Client: The site has a glutamate on a loop, right beside a proline. The target is a bacterial cupin, and the binder is a nanobody.

Target sequence: MPEIRKVALDEVVANRRRGGDIRVLLSPKTVGSTSGFFGVLTLEPGEYVSEHYHPYSEEFLYVVSGRITARLNGDQYLDVVAGEGVMVPRDVRHRVTNPGTGPAVVTFCLTPLAPRPDLGHVDTEELPAPAEAQVDVGAAR

Starting nanobody: DVQLQESGGGLVQAGGSLRLSCAASGSSISDYLAGWWRQAPGKEREFVARIDYSGSTFLADSVKGRFTISIDSAENTLALQMNRLKPEDTAVYYCFARDARYYWGQGTQVTVSS

Modelled complex:
Amino acid sequence: MPEIRKVALDEVVANRRRGGDIRVLLSPKTVGSTSGFFGVLTLEPGEYVSEHYHPYSEEFLYVVSGRITARLNGDQYLDVVAGEGVMVPRDVRHRVTNPGTGPAVVTFCLTPLAPRPDLGHVDTEELPAPAEAQVDVGAAR
Amino acid sequence: DVQLQESGGGLVQAGGSLRLSCAASGSSISDYLAGWWRQAPGKEREFVARIDYSGSTFLADSVKGRFTISIDSAENTLALQMNRLKPEDTAVYYCFARDARYYWGQGTQVTVSS
């Protein structure tokens, strides 16, 4: 029987390159997943995640607390508050902002996995923190 | 872990100034995203200011131009300089530091009289 283990938020390194605090808890790298990866985004008031899209994956978002605004394909805006979820289709550019006065906490899941981690995201604006460490999700075996 | 202790609160007339200080111990405050939140009576806690790992600052619109946030790495302290205070700035001010989780101080009362 395969060993099933949990991963705490403080056991993983934050990816801050696109903005915010993005921590992938469950992935090929951490738990040997083959179908996708799952993590938590935390955005302080006024922080954002820079615009990008996923050519291989759908992205499922659920807002745990606070609120976000997603800008989609540069011209559509969607407000998502605690208790609501959104699926971002493949190739849809999205930029996520916390317009609120409190922190936003969002879970996310991307599935299926890209063939390699470096193919999973395509950036369409300048990274806000390009000097921060690269953190990848690993690859399916 | 980091422990945080605020000081510098008090009563001040509108238009006056106060400087809040947050002493950090156990870890260097510079290793965290650090800042200030405040809570007025009957209201939700609201963001005031932060300084990130690179030293970049961000302030809430309601305090821009009046408040300044800084870190003194040698003293391991975070400061909030509050100028041109208004009665609506009256609140308990909380210092915070964050990595995977938030660490909070006990809070310091600021009261701005008209």

How does the nanobody meet that glutamate?

Consultant: Every structure and binding outcome here is a computer prediction, with nothing measured. Numbering runs sequentially along each chain, not by an antibody scheme. Your glutamate is target Glu44, surrounded by binder Leu33, Arg50, Arg98 and Tyr102. Next door, target Pro45 rests against the nanobody's framework residues Trp37 and Phe47.

Client: Each round builds on the best design so far, the parent. What does R50H+A100F do?

Consultant: In CDR2, binder Arg50 lies against target Glu44 and Glu47 and hydrogen-bonds to the Pro45 backbone. In CDR3, Ala100 touches target Asp10. Predicted binding is far weaker, so the parent stays. No reliable pose emerges. Losing a positive charge near the glutamates or adding a bulky ring could be responsible.

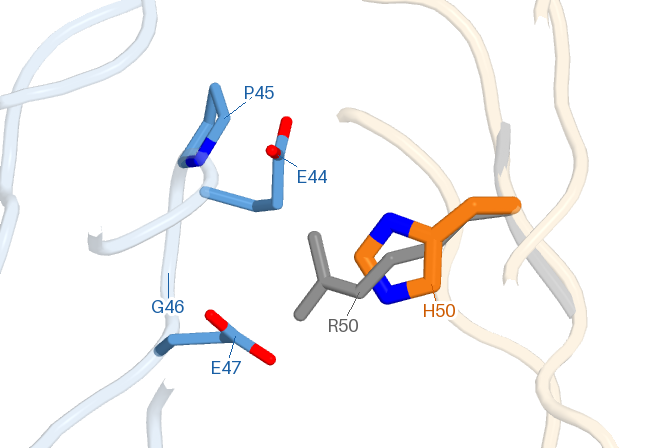
R50H overlaid on the parent's pose, with the old side chain gray, the new one orange, and target Glu44, Pro45 and Glu47 blue. Dashes in these pictures mark polar contacts in a single prediction; the text counts only contacts that most of the models share.

Client: What about D99E+Y102R?

Consultant: Binder Asp99 only grazes target Asp21 and Arg23, while Tyr102 hydrogen-bonds to target Glu44 and leans on Pro103. The pair is predicted to be helpful and is carried forward. Glu99 forms salt bridges with target Arg16 and Arg23, plus a backbone hydrogen bond to Arg23. Arg102 makes a salt bridge with Glu44 and still touches Pro103, although binder Arg98 loses its hydrogen bond to target Thr42. Better charge pairing probably helps, but neither substitution can take sole credit.

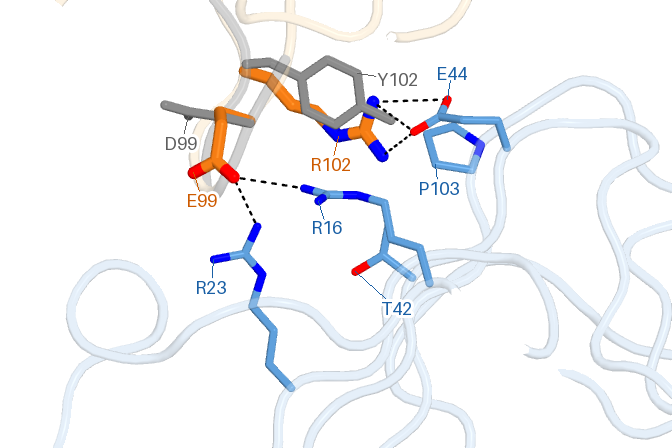
D99E+Y102R with target Arg16, Arg23, Glu44 and Pro103.

Client: And I29L+R50N?

Consultant: Binder Ile29, in CDR1, has no steady target contact, and Arg50 still spans target Glu44, Pro45 and Glu47. Computed binding goes down, and the pair is dropped. The pose is too uncertain for contacts to explain why.

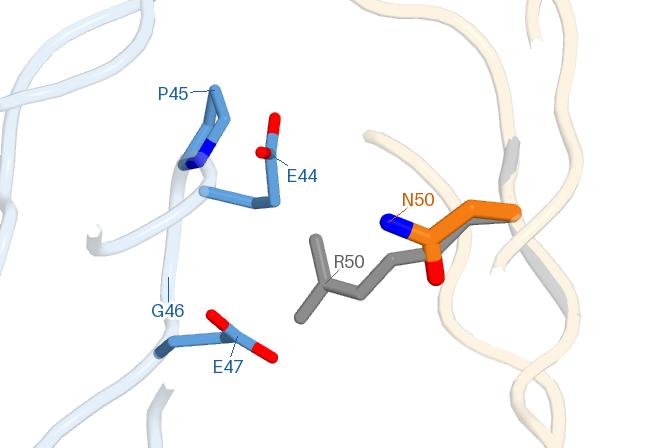
R50N overlaid on the parent's pose near target Glu44, Pro45 and Glu47.

Client: How does D31S+R50N fare?

Consultant: Binder Asp31, also in CDR1, has no lasting target contact, and Arg50 sits as before. This variant is predicted to bind worse, so the parent stands. Asn50 keeps the hydrogen bond to the target's Pro45 backbone but gives up the packing against the glutamates. Nearby, binder Leu33 gains target Glu47, and Phe47 replaces Trp37 in packing against target Thr101. These mixed shifts offer no clear cause.

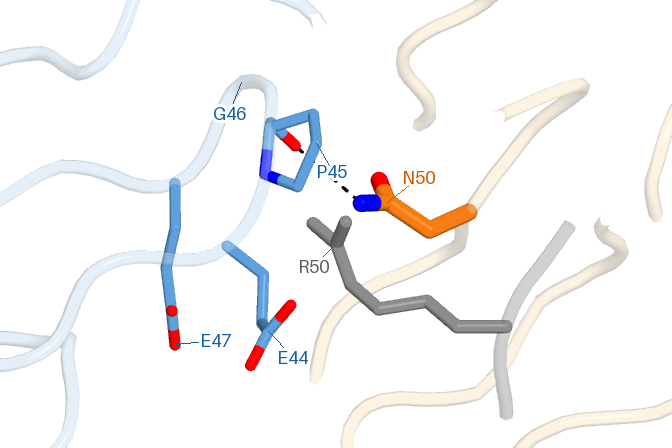
R50N beside target Glu44, Pro45 and Glu47.

Client: What happens with R50N+E99G?

Consultant: Binder Arg50 has those same contacts, and Glu99 pairs with target Arg16 and Arg23. The predicted effect is positive, making this the parent. Asn50 holds the Pro45 backbone, while Gly99 uses its own backbone to hydrogen-bond to Arg16. Binder Leu33 and Phe47 shift as in the previous round, and Tyr53 reaches target Ala129. Glycine may let CDR3 settle in a way that suits the shorter Asn50, outweighing the lost salt bridges. R50N fares differently with different partners, so context seems to matter.

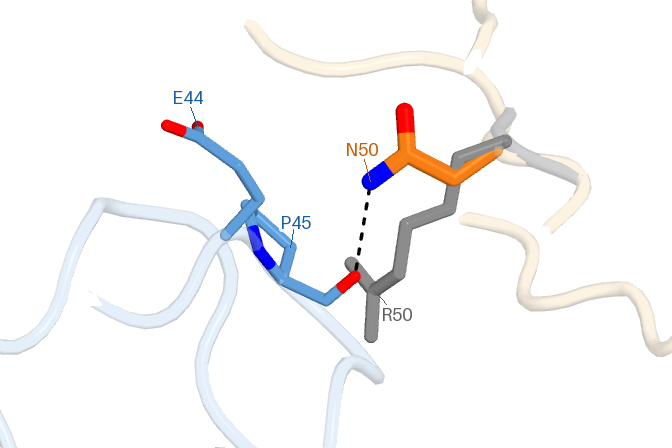
R50N near target Glu44 and Pro45, with the earlier binder overlaid on the variant's pose.

Client: What does R98N do alone?

Consultant: Binder Arg98 now lies along target Glu44 and forms salt bridges with it and Glu47. The substitution is predicted to be very harmful and is discarded. No dependable pose is available, but short, neutral asparagine presumably lacks the reach and charge for this acidic patch.

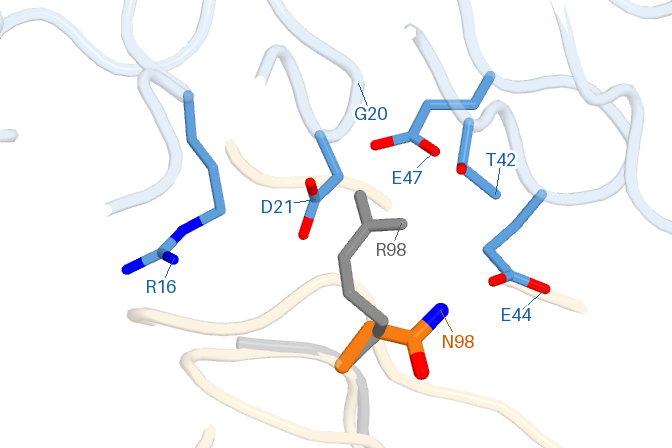
R98N overlaid on the parent's pose near target Asp21, Glu44 and Glu47.

Client: And S28T+I29L?

Consultant: Neither Ser28 nor Ile29, in the binder's CDR1, steadily touches the target. The pair is predicted to be harmless but brings no gain, so the parent is kept. Thr28 and Leu29 also stay off the interface, which probably explains the indifference.

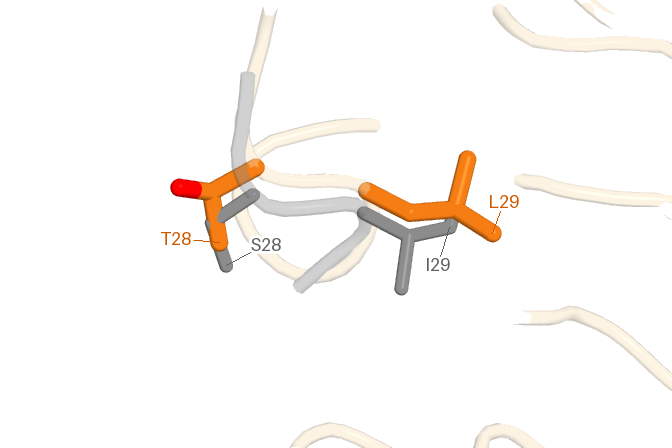
S28T+I29L, with no target residue close enough to draw.

Client: How about F58N+R98K+G99S?

Consultant: Binder Phe58, in CDR2, covers target Pro45, Gly46 and Pro99. Arg98 bridges the target's glutamates, and Gly99 bonds to target Arg16. Computed binding drops sharply, and none of these is kept. The variant cannot be placed with confidence. Lysine preserves the charge but not arginine's broad hydrogen-bonding group, and the ring and the flexible glycine go too, so any of these losses could matter.

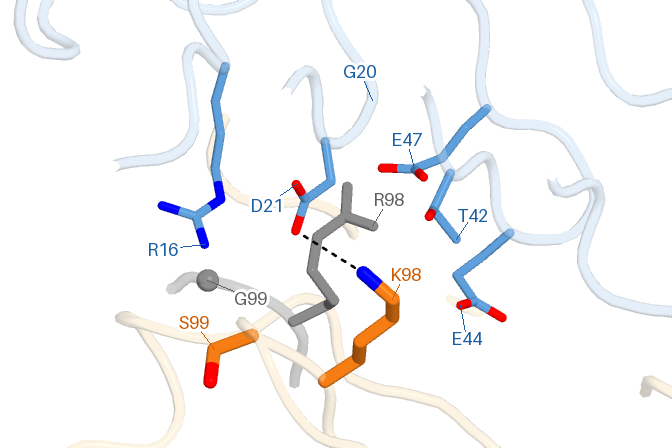
R98K+G99S with target Arg16, Asp21, Glu44 and Glu47.

Client: What comes of D31S+S56N+A100P?

Consultant: Binder Asp31 brushes target Glu132, Ser56 has no steady partner, and the Ala100 backbone hydrogen-bonds to target Arg23. Predicted binding is stronger, and all three join the parent. The new residues have essentially the same contacts, which leaves the gain unexplained. Proline might stiffen CDR3 in a useful shape, but this round does not isolate it.

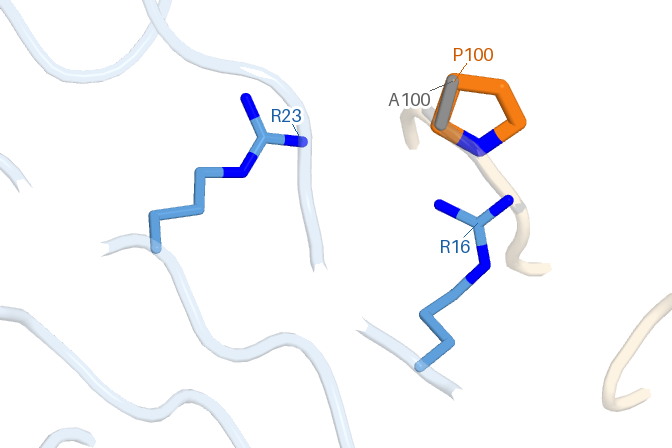
A100P with target Arg16 and Arg23.

Client: What about N50R+R102Y, restoring two starting residues?

Consultant: Binder Asn50 bonds to the target's Pro45 backbone, and Arg102 pairs with target Glu44. The predicted effect is strongly negative, so both stay as they are. There is no trustworthy pose to inspect. Since the starting design accommodates Arg50 and Tyr102, the intervening substitutions may have changed what fits. Losing the Glu44 salt bridge could also contribute.

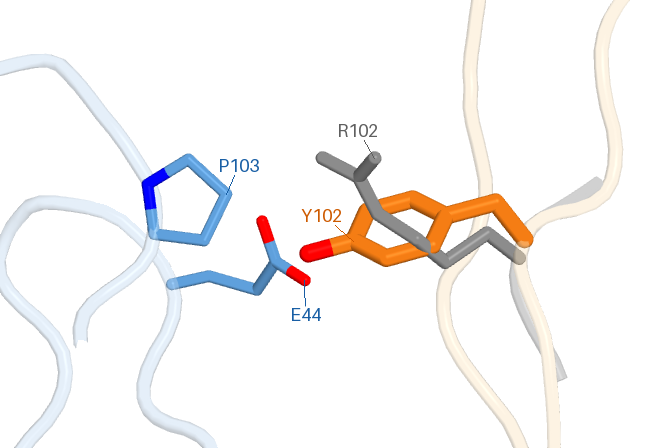
R102Y overlaid on the parent's pose near target Glu44 and Pro103.

Client: And N50Q?

Consultant: Binder Asn50 again starts with its hydrogen bond to the backbone of target Pro45. The variant is predicted to bind far worse and is set aside. Its pose is uncertain. Glutamine carries the same amide one carbon farther out, which suggests that this parent needs asparagine's particular geometry, even though earlier ones accept a long arginine.

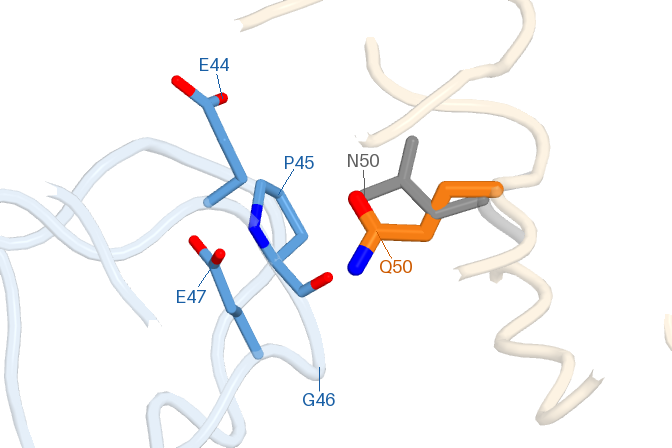
N50Q overlaid on the parent's pose near target Glu44, Pro45 and Glu47.

Client: What does G99D do?

Consultant: The backbone of binder Gly99 hydrogen-bonds to target Arg16. Computed binding falls steeply, so glycine stays. Asp99 hardly reaches Arg16, and binder Pro100 loses its bond to target Arg23. Binder Tyr53 gains contact with Arg16 and Arg98 gains a salt bridge with target Asp21, apparently without compensating. A side chain here probably disturbs the loop's present shape, although an earlier parent accommodates glutamate.

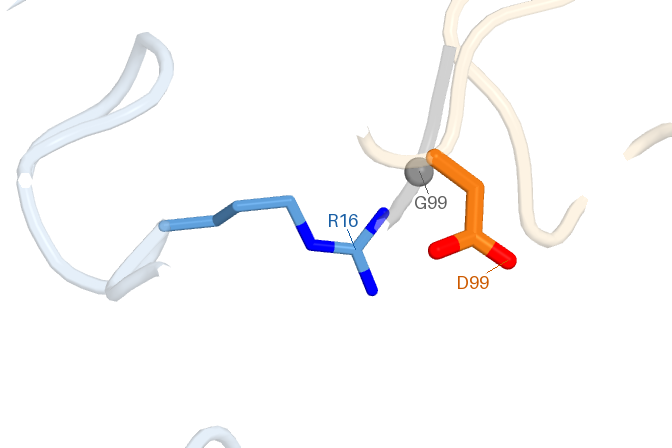
G99D with target Arg16.

Client: How does D52L fare?

Consultant: Binder Asp52, in CDR2, just skims target Tyr48. Computed binding goes up, and this becomes the parent. Leu52 nestles against Gly46, Glu47 and Tyr48 on a target strand, and binder Phe58 gains steadier contact with target Pro99. Leucine likely supplies a nonpolar surface for the strand while removing a negative charge near Glu47. Here the gain belongs to a single substitution.

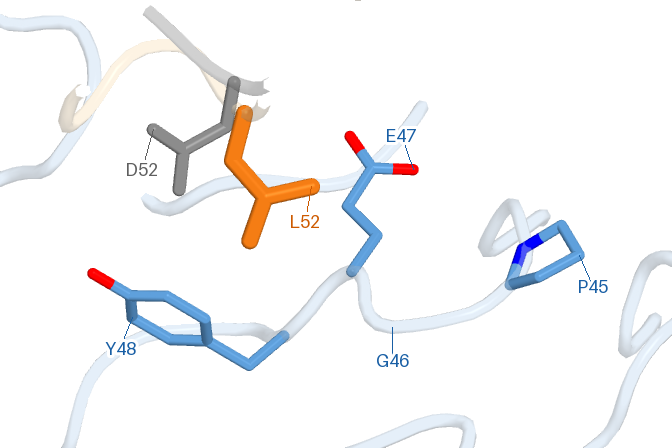
D52L with target Gly46, Glu47 and Tyr48.

Client: What about F96S+G99S?

Consultant: In this parent, binder Phe96 rests against target Glu44, and Gly99 lightly touches target Arg16 and Asp21. Predicted binding is much weaker, and the pair is dropped. Ser96 has no steady contact, while Ser99 hydrogen-bonds to Arg16. Binder Leu52, Tyr53 and Phe58 lose target Tyr48, Ala129 and Pro99, respectively. Either substitution might shift the nanobody enough to loosen CDR2, despite the new bond.

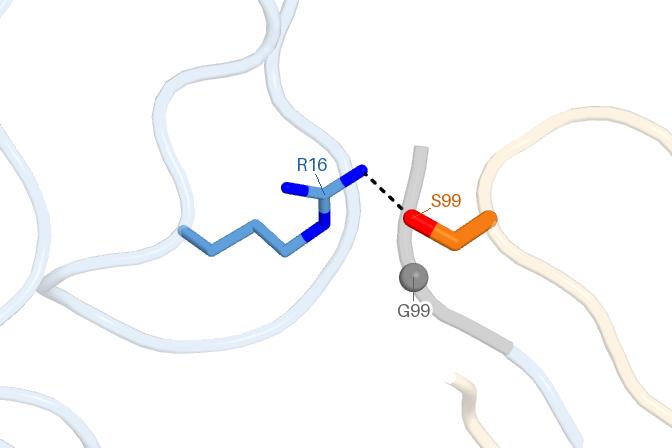
G99S with target Arg16.

Client: And F58L?

Consultant: Binder Phe58 lies across target Pro45, Gly46 and Pro99. This substitution is predicted to be very harmful, so phenylalanine remains. Leu58 still meets Pro45 and Gly46 but misses Pro99. Being hydrophobic seems insufficient, and the broad aromatic ring is probably what spans the target's prolines.

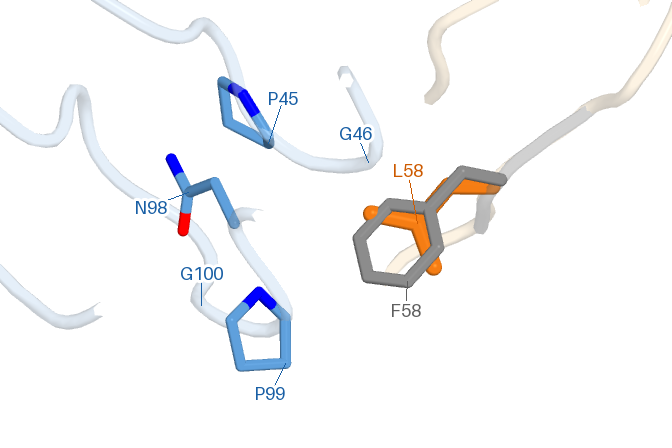
F58L with target Pro45, Gly46 and Pro99.

Client: What happens with Y53F+F58D?

Consultant: Binder Tyr53 touches target Ala129, and Phe58 covers the same proline patch. The variant is predicted to bind much worse, leaving the parent unchanged. No convincing pose emerges. A small, charged aspartate on that nonpolar patch is a plausible cause, given F58L, but the loss of Tyr53's hydroxyl cannot be judged separately.

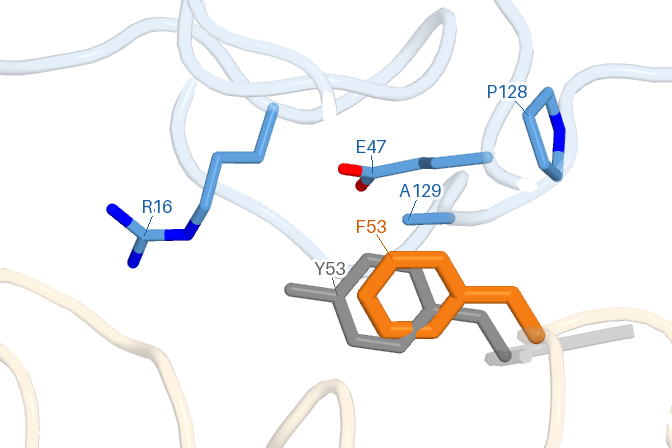
Y53F overlaid on the parent's pose near target Arg16, Glu47, Pro128 and Ala129.

Client: Which design comes out best overall?

Consultant: The parent from the D52L round, which is predicted to bind far better than the start and has a confidently modelled interface. Relative to the start, it carries D31S+R50N+D52L+S56N+D99G+A100P+Y102R.

Final nanobody: DVQLQESGGGLVQAGGSLRLSCAASGSSISSYLAGWWRQAPGKEREFVANILYSGNTFLADSVKGRFTISIDSAENTLALQMNRLKPEDTAVYYCFARGPRRYWGQGTQVTVSS

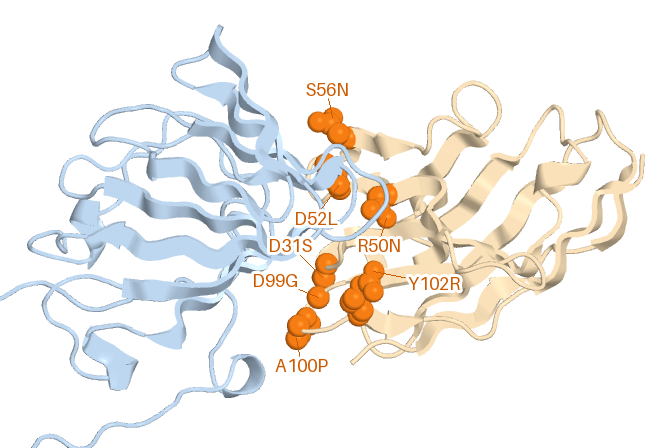
The whole final complex, with the target pale blue, the binder pale orange, and side chains that differ from the start as orange spheres.

Client: So what does this target want from a binder?

Consultant: The predictions favor positive charge at target Glu44 and Glu47, with close packing around them. Binder Arg98 pairs with both and Arg102 with Glu44, while Leu33 and Phe96 sit alongside. Target Pro45 takes aromatic cover from binder Trp37, Phe47 and Phe58, the last also reaching target Pro99. Against the adjoining strand, leucine is favored over aspartate at binder position 52.

In the final setting, they also favor a short amide at binder position 50 to bond with the Pro45 backbone, and glycine at 99. Binder Pro100 and Arg102 fit well, though their support comes only from combined substitutions, and conservative changes at 28 and 29 make little difference.

The predictions argue against a short, neutral residue at binder position 98, removing the ring at 58, lengthening Asn50, or giving Gly99 a side chain in this loop, even one that offers a new polar contact.